Side-chain swaps in a minibinder against an Emiliania huxleyi N-acetyltransferase domain protein

The target, an N-acetyltransferase domain-containing protein from Emiliania huxleyi, has the sequence: MSPLGTALVLLHWPLAAAALWDLRALAVRPAAPSEAPVLLSRLVRERMNPLSVDPERFLVAWDEPNGIAAFGQIRPLGSDASELASLVVEPRYRGLGVGTMLAAKLLARHRSGADSSKPLYLVTLQRTQPFYERLGFAPVSSPPTEMRLEVAAGSVVARLAAGQNLVCMSSCQHDRKSDT

The starting design, a 71-residue minibinder, has the sequence: NIDEDRAEGYKEFEKSPELQKRFNEMMDGVREEYEKISDEDVSEEEKKEFEEKAAFWVFSVLLGDWLDEND

The predicted pose of the binder on its target:
Amino acid sequence: MSPLGTALVLLHWPLAAAALWDLRALAVRPAAPSEAPVLLSRLVRERMNPLSVDPERFLVAWDEPNGIAAFGQIRPLGSDASELASLVVEPRYRGLGVGTMLAAKLLARHRSGADSSKPLYLVTLQRTQPFYERLGFAPVSSPPTEMRLEVAAGSVVARLAAGQNLVCMSSCQHDRKSDT
Amino acid sequence: NIDEDRAEGYKEFEKSPELQKRFNEMMDGVREEYEKISDEDVSEEEKKEFEEKAAFWVFSVLLGDWLDEND
Repeated sequence: MSPLGTALVLLHWPLAAAALWDLRALAVRPAAPSEAPVLLSRLVRERMNPLSVDPERFLVAWDEPNGIAAFGQIRPLGSDASELASLVVEPRYRGLGVGTMLAAKLLARHRSGADSSKPLYLVTLQRTQPFYERLGFAPVSSPPTEMRLEVAAGSVVARLAAGQNLVCMSSCQHDRKSDT
Repeated sequence: NIDEDRAEGYKEFEKSPELQKRFNEMMDGVREEYEKISDEDVSEEEKKEFEEKAAFWVFSVLLGDWLDEND
């Protein structure tokens, strides 16, 4: 048994891991109806808004050997807007571009769907704001009316569960909620 | 199983004045935030209707804490 065999194994690990990761290996699809309970369970564990889990509104990023890697939704926000919500990346998939990829798929779904002309909002923790800015969202000075009750309840949860403030954001394409 | 977790959480909540106090404190906070919203923006009726949804969310936070402590 030679030291060269050990050295080759150690040198091989970082290069092999980098070469094998490919976001295209994740299958992105709508959630199955049978997945609603696991989505709700994950939202509870993340202390996120657990209301109105409709699997048809969710996309799931699926890693064949391991299951759900990430999920998120676009849902109605009153009659005149939409909300990007419930975006969760499982811990082992964080920092690998999965959240960005899934958010882009959700945005594409919104743009191609019946609600494509509606403005798109989200509410997130202040520490997560830079992630959404890189996706083309910008903070808004006040939440839309349809969102105010959610923001009020969520602000209590965010402070007590995460020590964070909330920020409301809109897509730059639809950042026109100030009345004129 | 989320349904089993909720059932266990409800039983623990019923036995724990500490959890009941924490729930009520969080709900007082929610009501305080609702009072800051103008009636022109959101009516008192809408605030009352959403309060039950907010209670469900607050309970879910406590459930999440309890599950993490018991894993």

The site on the target comprises a helix carrying P37, L40, S41, V44 and R45, a loop from R47 to L51, and a helical stretch from R148 to L160. Initially, the binder's first helix meets target P37, L40 and S41, its second follows the R148–L160 stretch, and its third lies across the loop, ending in aspartates paired with target R45 and R47. All structures and binding outcomes here come from computational prediction, and none has been measured.

Every swap is made in the binder. Each mutant is built from, and compared with, the incumbent, meaning the best design so far.

(1) L63K+G64Q+D68N is predicted to destabilize the complex. Binder K63 gives up the leucine's contact with target V44. Q64 reaches V44 instead but lacks the glycine's backbone hydrogen bond to target R47, and uncharged N68 forms neither of the aspartate's salt bridges, to R45 and R47. Any of these losses could contribute.

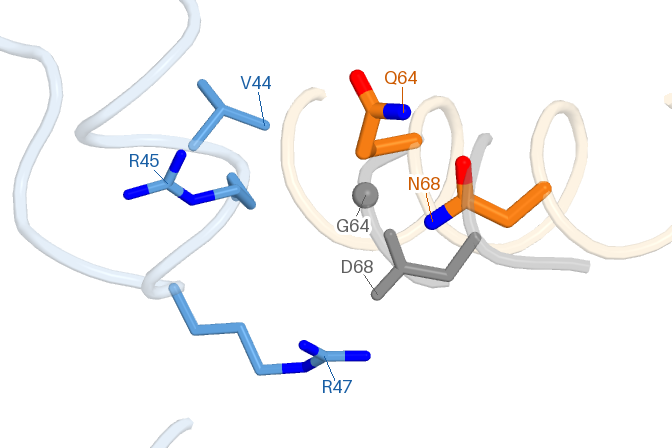
G64Q and D68N beside target V44, R45 and R47, with old side chains in gray, new ones in orange and target residues in blue. Dashes in these pictures mark polar contacts in a single prediction; the description keeps to bonds found in a majority of the models.

(2) E33P+D41I+D68W scores far below the incumbent. The mutant has no reliably modelled binding position, so its contacts cannot be interpreted. Proline may disrupt the binder's second helix, while the other swaps remove carboxylates that paired with target R148, R45 and R47.

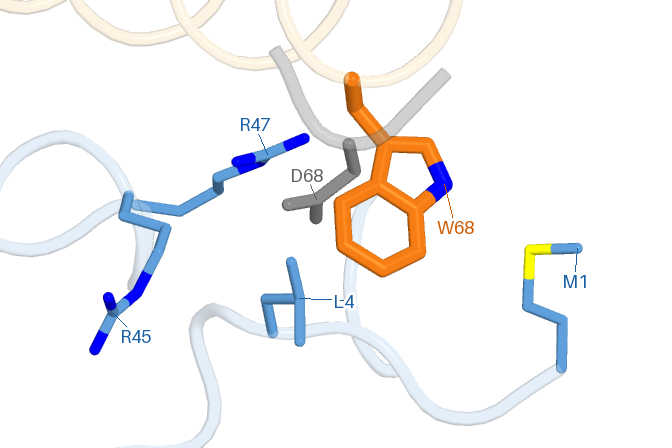
D68W with target M1, L4, R45 and R47.

(3) With V30Y+L63V+L67A, the complex is predicted to be less stable. The binder's valine lay against target A153 and V156, whereas the bulkier tyrosine meets A152 and A153. On the third helix, V63 and A67 lose touch with target V44 and R45, probably because they are shorter than the leucines they replace.

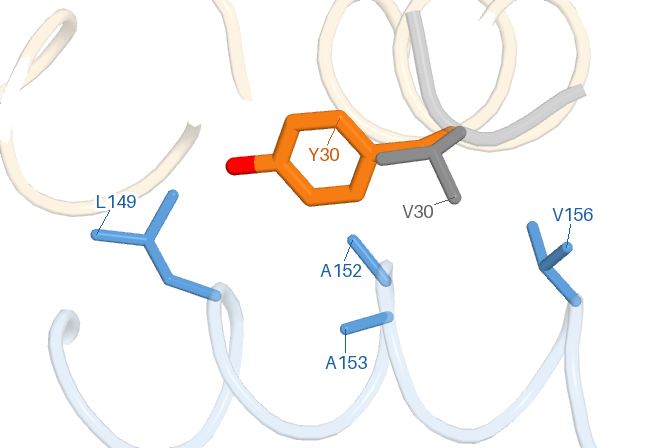
V30Y among target L149, A152, A153 and V156.

(4) The pair G64Y+D65S scores below the incumbent. Binder Y64 rests on target V44 and R45 but loses the backbone bond to R47, and S65 makes a hydrogen bond to R47 where aspartate made a salt bridge. Binder L63 and L67 also lose their contacts, suggesting that the ring holds this helix away from the target.

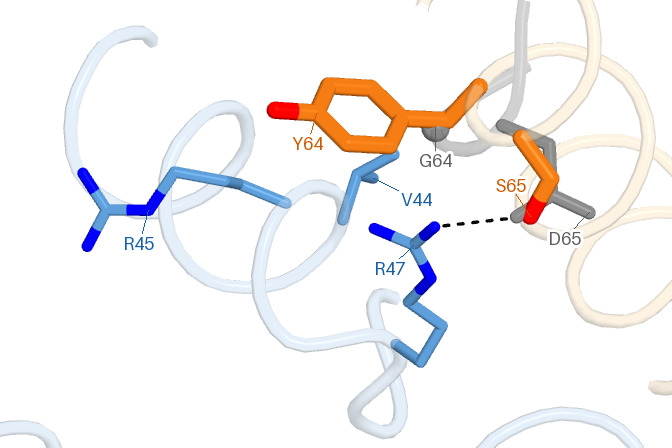
G64Y and D65S near target V44, R45 and R47.

(5) K53R+G64L is predicted to destabilize the complex severely. Binder R53 contacts target L51 just as the lysine did. L64 behaves like the earlier tyrosine, gaining target V44 and R45 at the expense of the R47 hydrogen bond and the contacts of binder L63 and L67. Crowding at position 64 is the likelier cause, although the swaps are not separated.

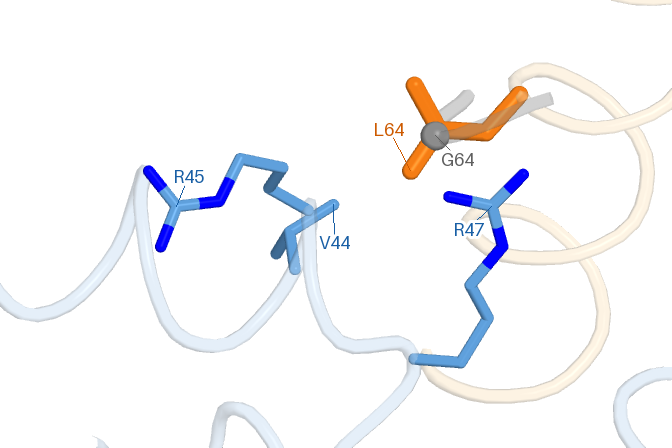
G64L with target V44, R45 and R47.

(6) I37L+S38W is predicted to stabilize the complex, and this mutant becomes the incumbent. At the end of the binder's second helix, L37 retains target R148 and adds V151, while W38 only grazes R148. Binder Y34 also gains R148, though D41 loses its salt bridge to it. Leucine's differently branched shape may fit this surface better, but the credit belongs to the pair.

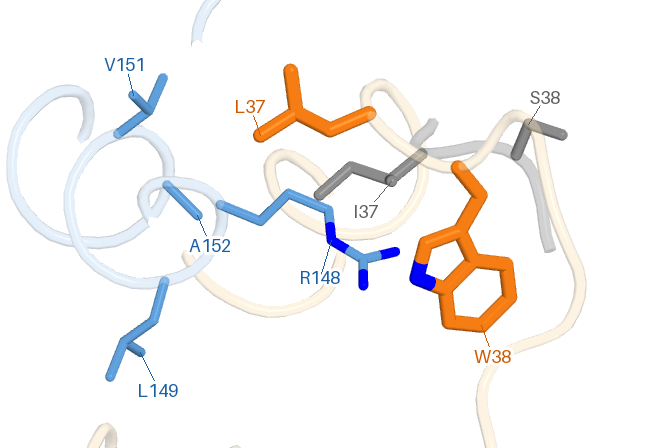
I37L and S38W beside target R148, L149, V151 and A152.

(7) The mutant D3Y+E25D+D68E scores about level with the incumbent and is not retained. Binder Y3 gains a contact with target P37, and position 25 remains outside the interface. The longer E68 keeps the salt bridge to target R47 but not the one to R45. A small gain and loss may cancel, or neither may matter much.

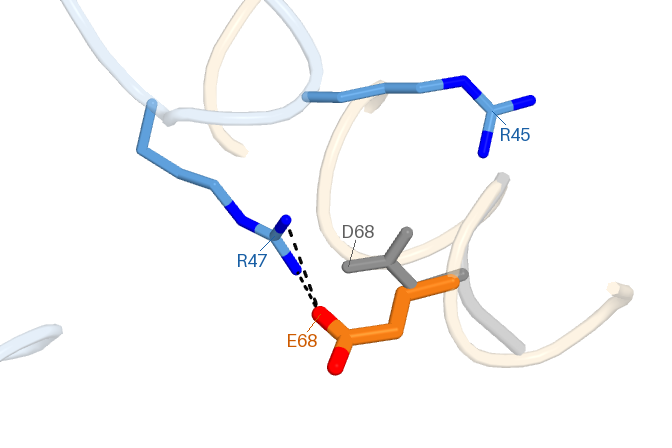
D68E with target R45 and R47.

(8) G29A+Y34W+G64A leaves predicted stability essentially unchanged, so the incumbent stays. Binder A29 firms up a marginal contact with target V156, and W34 keeps R148 and A152 but releases L149. A64 touches target V44 and R47 while preserving the backbone bond, although binder L63 loses V44. A methyl group apparently fits at position 64.

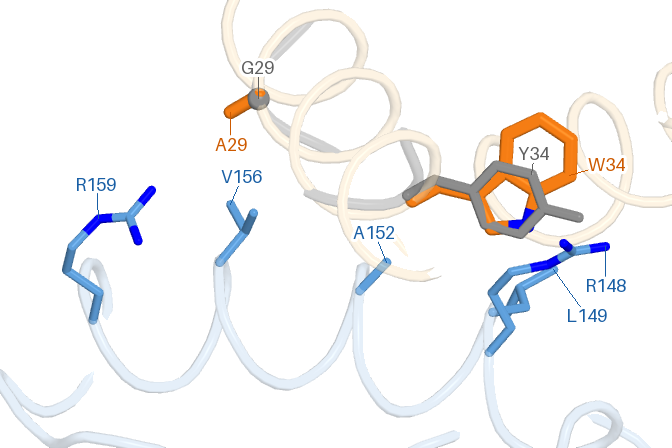
Y34W and G29A with target R148, L149, A152, V156 and R159.

(9) For R6I+V30L+K53Y, the prediction is a large loss of stability. Binder I6 loses the arginine's faint contact with target L40, and L30 loses A152. Y53 adds a hydrogen bond to target N49 and contacts with E150 and A153, but binder Y34 and L37 both leave R148. The larger side chains may displace the second helix, and the added contacts do not compensate.

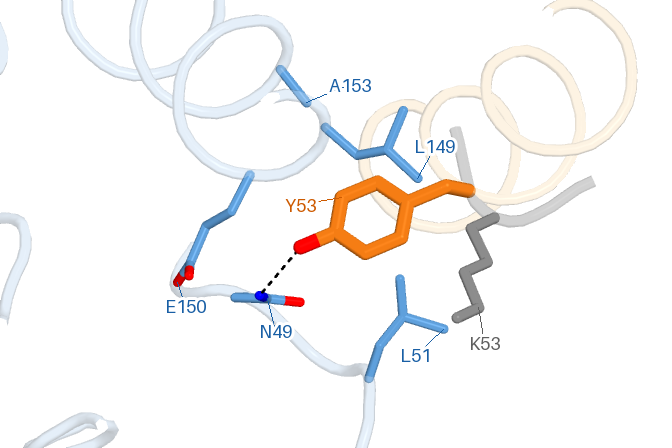
K53Y among target N49, L51, L149, E150 and A153.

(10) Y34I+V61D+L63R scores far below the incumbent. The binder shifts on the target, and I34 keeps none of the tyrosine's contacts with R148, L149 and A152. D61 leaves target R47 and V157 for M1, while R63 still reaches V44. Losing the aromatic ring and placing a charge beside a nonpolar valine are both plausible causes.

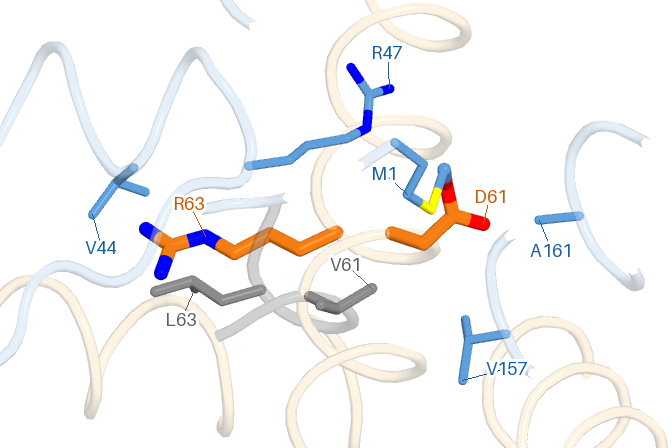
V61D and L63R with target M1, V44, R47, V157 and A161.

(11) D3Y+R6Y+W38T scores above the incumbent and replaces it. On the binder's first helix, Y3 meets target P37, and Y6 lies against L40 and V44, where arginine only brushed L40. Aromatic rings suit this nonpolar patch. T38 remains peripheral, while binder L37 gains a backbone hydrogen bond to target R148. Since D3Y brought no net gain in mutant 7, R6Y is the stronger candidate, though W38T may contribute.

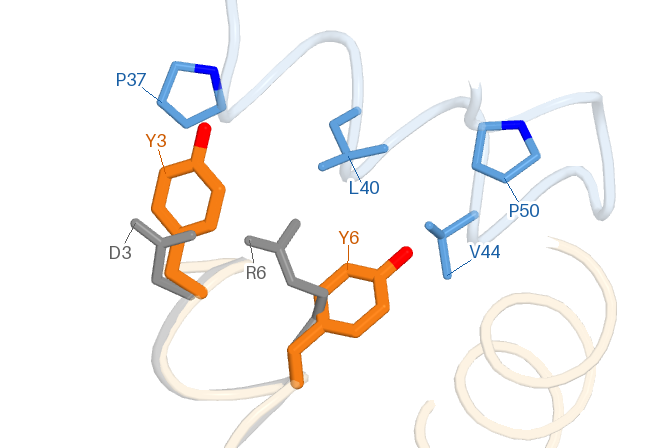
R6Y and D3Y beside target P37, L40, V44 and P50.

(12) Combining V30L+F50L+G64N is predicted to destabilize the complex greatly. Binder L30 loses target V156, L50 keeps L149, and N64 exchanges the R47 backbone bond for contact with V44. Binder Y6 also comes away from target L40 and V44, so enlarging positions 30 and 64 may disturb the fit well beyond their neighbours.

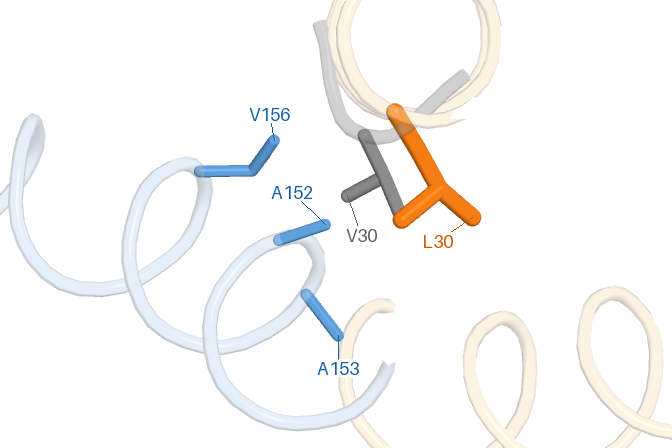
V30L with target A152, A153 and V156.

(13) E40D+L63K+D71N falls far below the incumbent in predicted stability. Binder position 40 has no lasting target contact in either form. K63 again fails to hold target V44, N71 loses the salt bridge to R45, and binder I2 detaches from P37, S41 and V44. A charged lysine may unsettle the nonpolar cluster around target V44, but its effect is not isolated.

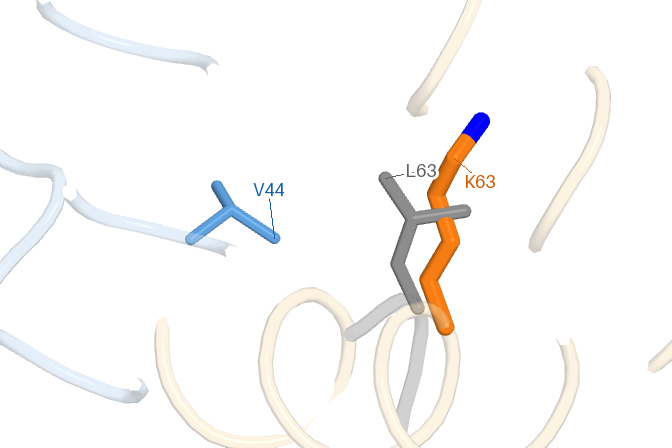
L63K with target V44.

(14) The swaps I2Y+K53W+A54S are predicted to destabilize the complex. Binder Y2 keeps target P37, L40, S41 and V44, W53 keeps L51 and L149, and S54 still just reaches L149, so these contacts do not explain the result. The cost may be indirect, since binder Y6 loses its contacts and L37 its hydrogen bond to target R148.

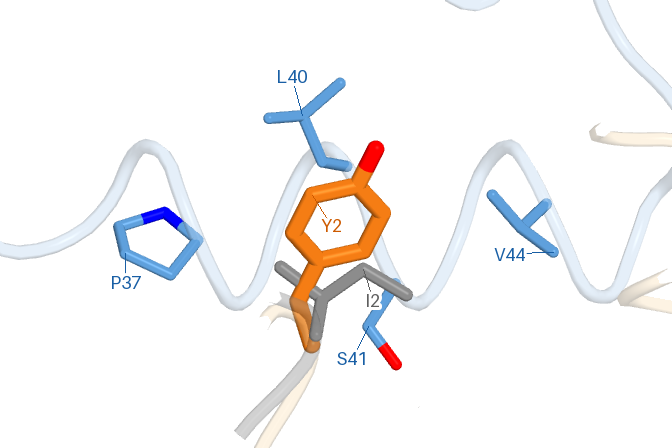
I2Y among target P37, L40, S41 and V44.

(15) I2Q+A54F scores far below the incumbent. The polar binder Q2 keeps target P37 and S41 and gains V38, but abandons the hydrophobic L40 and V44. F54 reaches target L51, E150 and A153, while binder V30 loses A152 and Y34 loses R148. As with Y53, a new ring on the third helix may pry the second away.

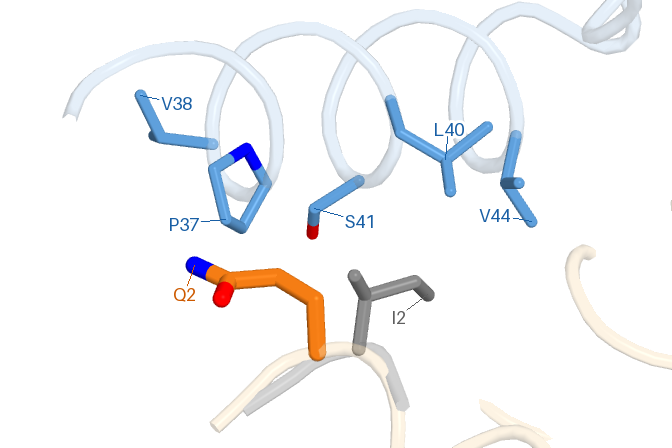
I2Q with target P37, V38, L40, S41 and V44.

(16) With Y34W+D68E+D71S, predicted stability hardly moves, and the incumbent stands. Binder W34 again holds target R148 and A152 without L149, and E68 again pairs only with R47. S71 drops the remaining salt bridge to target R45. Charge pairing with R45 thus appears dispensable, which makes D71N a less likely explanation for mutant 13.

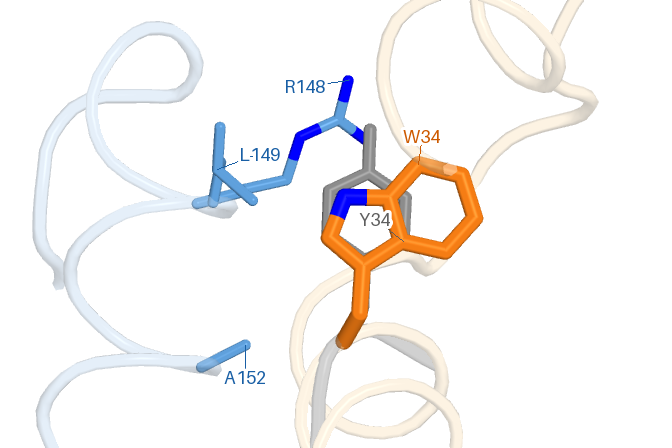
Y34W beside target R148, L149 and A152.

(17) I2V+L63P+G64E scores below the incumbent. The shorter binder V2 no longer reaches target V44, and P63, which may also kink the third helix, loses V44 too. E64 makes only glancing contact with target R47 despite their opposite charges, and the backbone bond is gone. Binder Y6 leaves V44 as well, further exposing that hydrophobic residue.

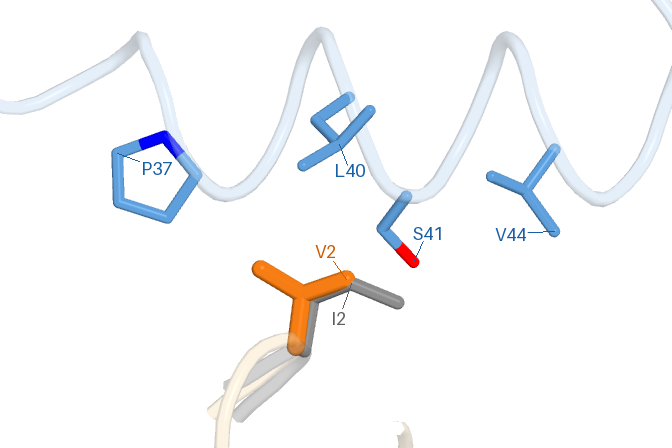
I2V with target P37, L40, S41 and V44.

(18) Y6F+E33K scores roughly on a par with the incumbent and is not adopted. Binder F6 keeps target L40 and V44, suggesting that the ring matters more than the hydroxyl. K33 gives up the glutamate's salt bridge to target R159 but keeps A152 and adds S155 and V156, which may offset the loss.

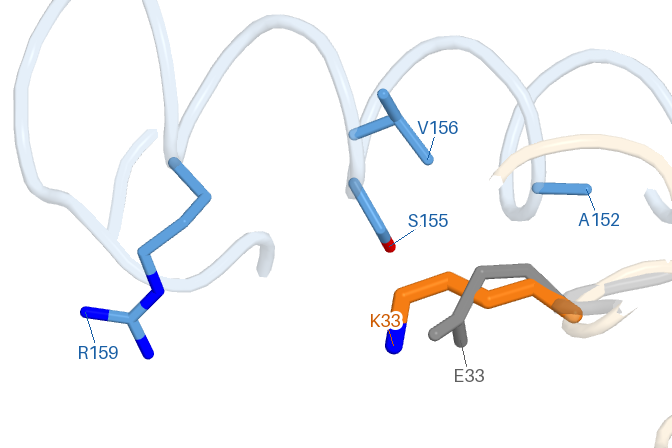
E33K with target A152, S155, V156 and R159.

The best design overall is mutant 11, which differs from the start by D3Y+R6Y+I37L+S38T. It scores far above the starting design, and its interface is predicted with confidence.

Its sequence is: NIYEDYAEGYKEFEKSPELQKRFNEMMDGVREEYEKLTDEDVSEEEKKEFEEKAAFWVFSVLLGDWLDEND

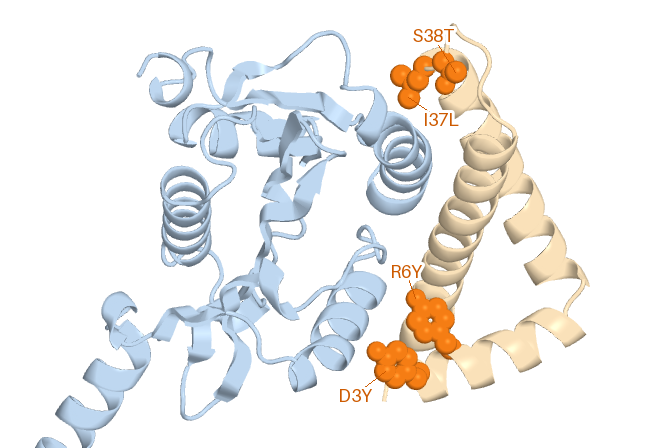
The whole final complex, with the target in pale blue, the binder in pale orange and side chains that differ from the start as orange spheres.

Because swaps were always combined, the preferences of single positions remain inferences. The predictions favor hydrophobic coverage of target P37, L40 and V44 by binder I2, Y3, L63 and an aromatic residue at position 6. Along the target's R148–L160 stretch, they favor a compact valine at binder position 30, tyrosine or tryptophan at 34, and leucine at 37. Binder F56 and W57 cover the target loop around P50 and L51, and V61 meets V157, although F56 and W57 were never varied.

Near target R47, the predictions favor glycine or alanine at binder position 64, preserving the backbone hydrogen bond, with acidic residues at 65 and 68. Salt bridges to target R45 and R159 appear less important. They disfavor side chains larger than alanine at binder position 64, extra bulk at 30, 53 or 54, polar or charged replacements at 2, 61 or 63, and proline within the helices. A side chain that gains contacts of its own offers little predicted benefit if it pushes the rest of the binder off the target.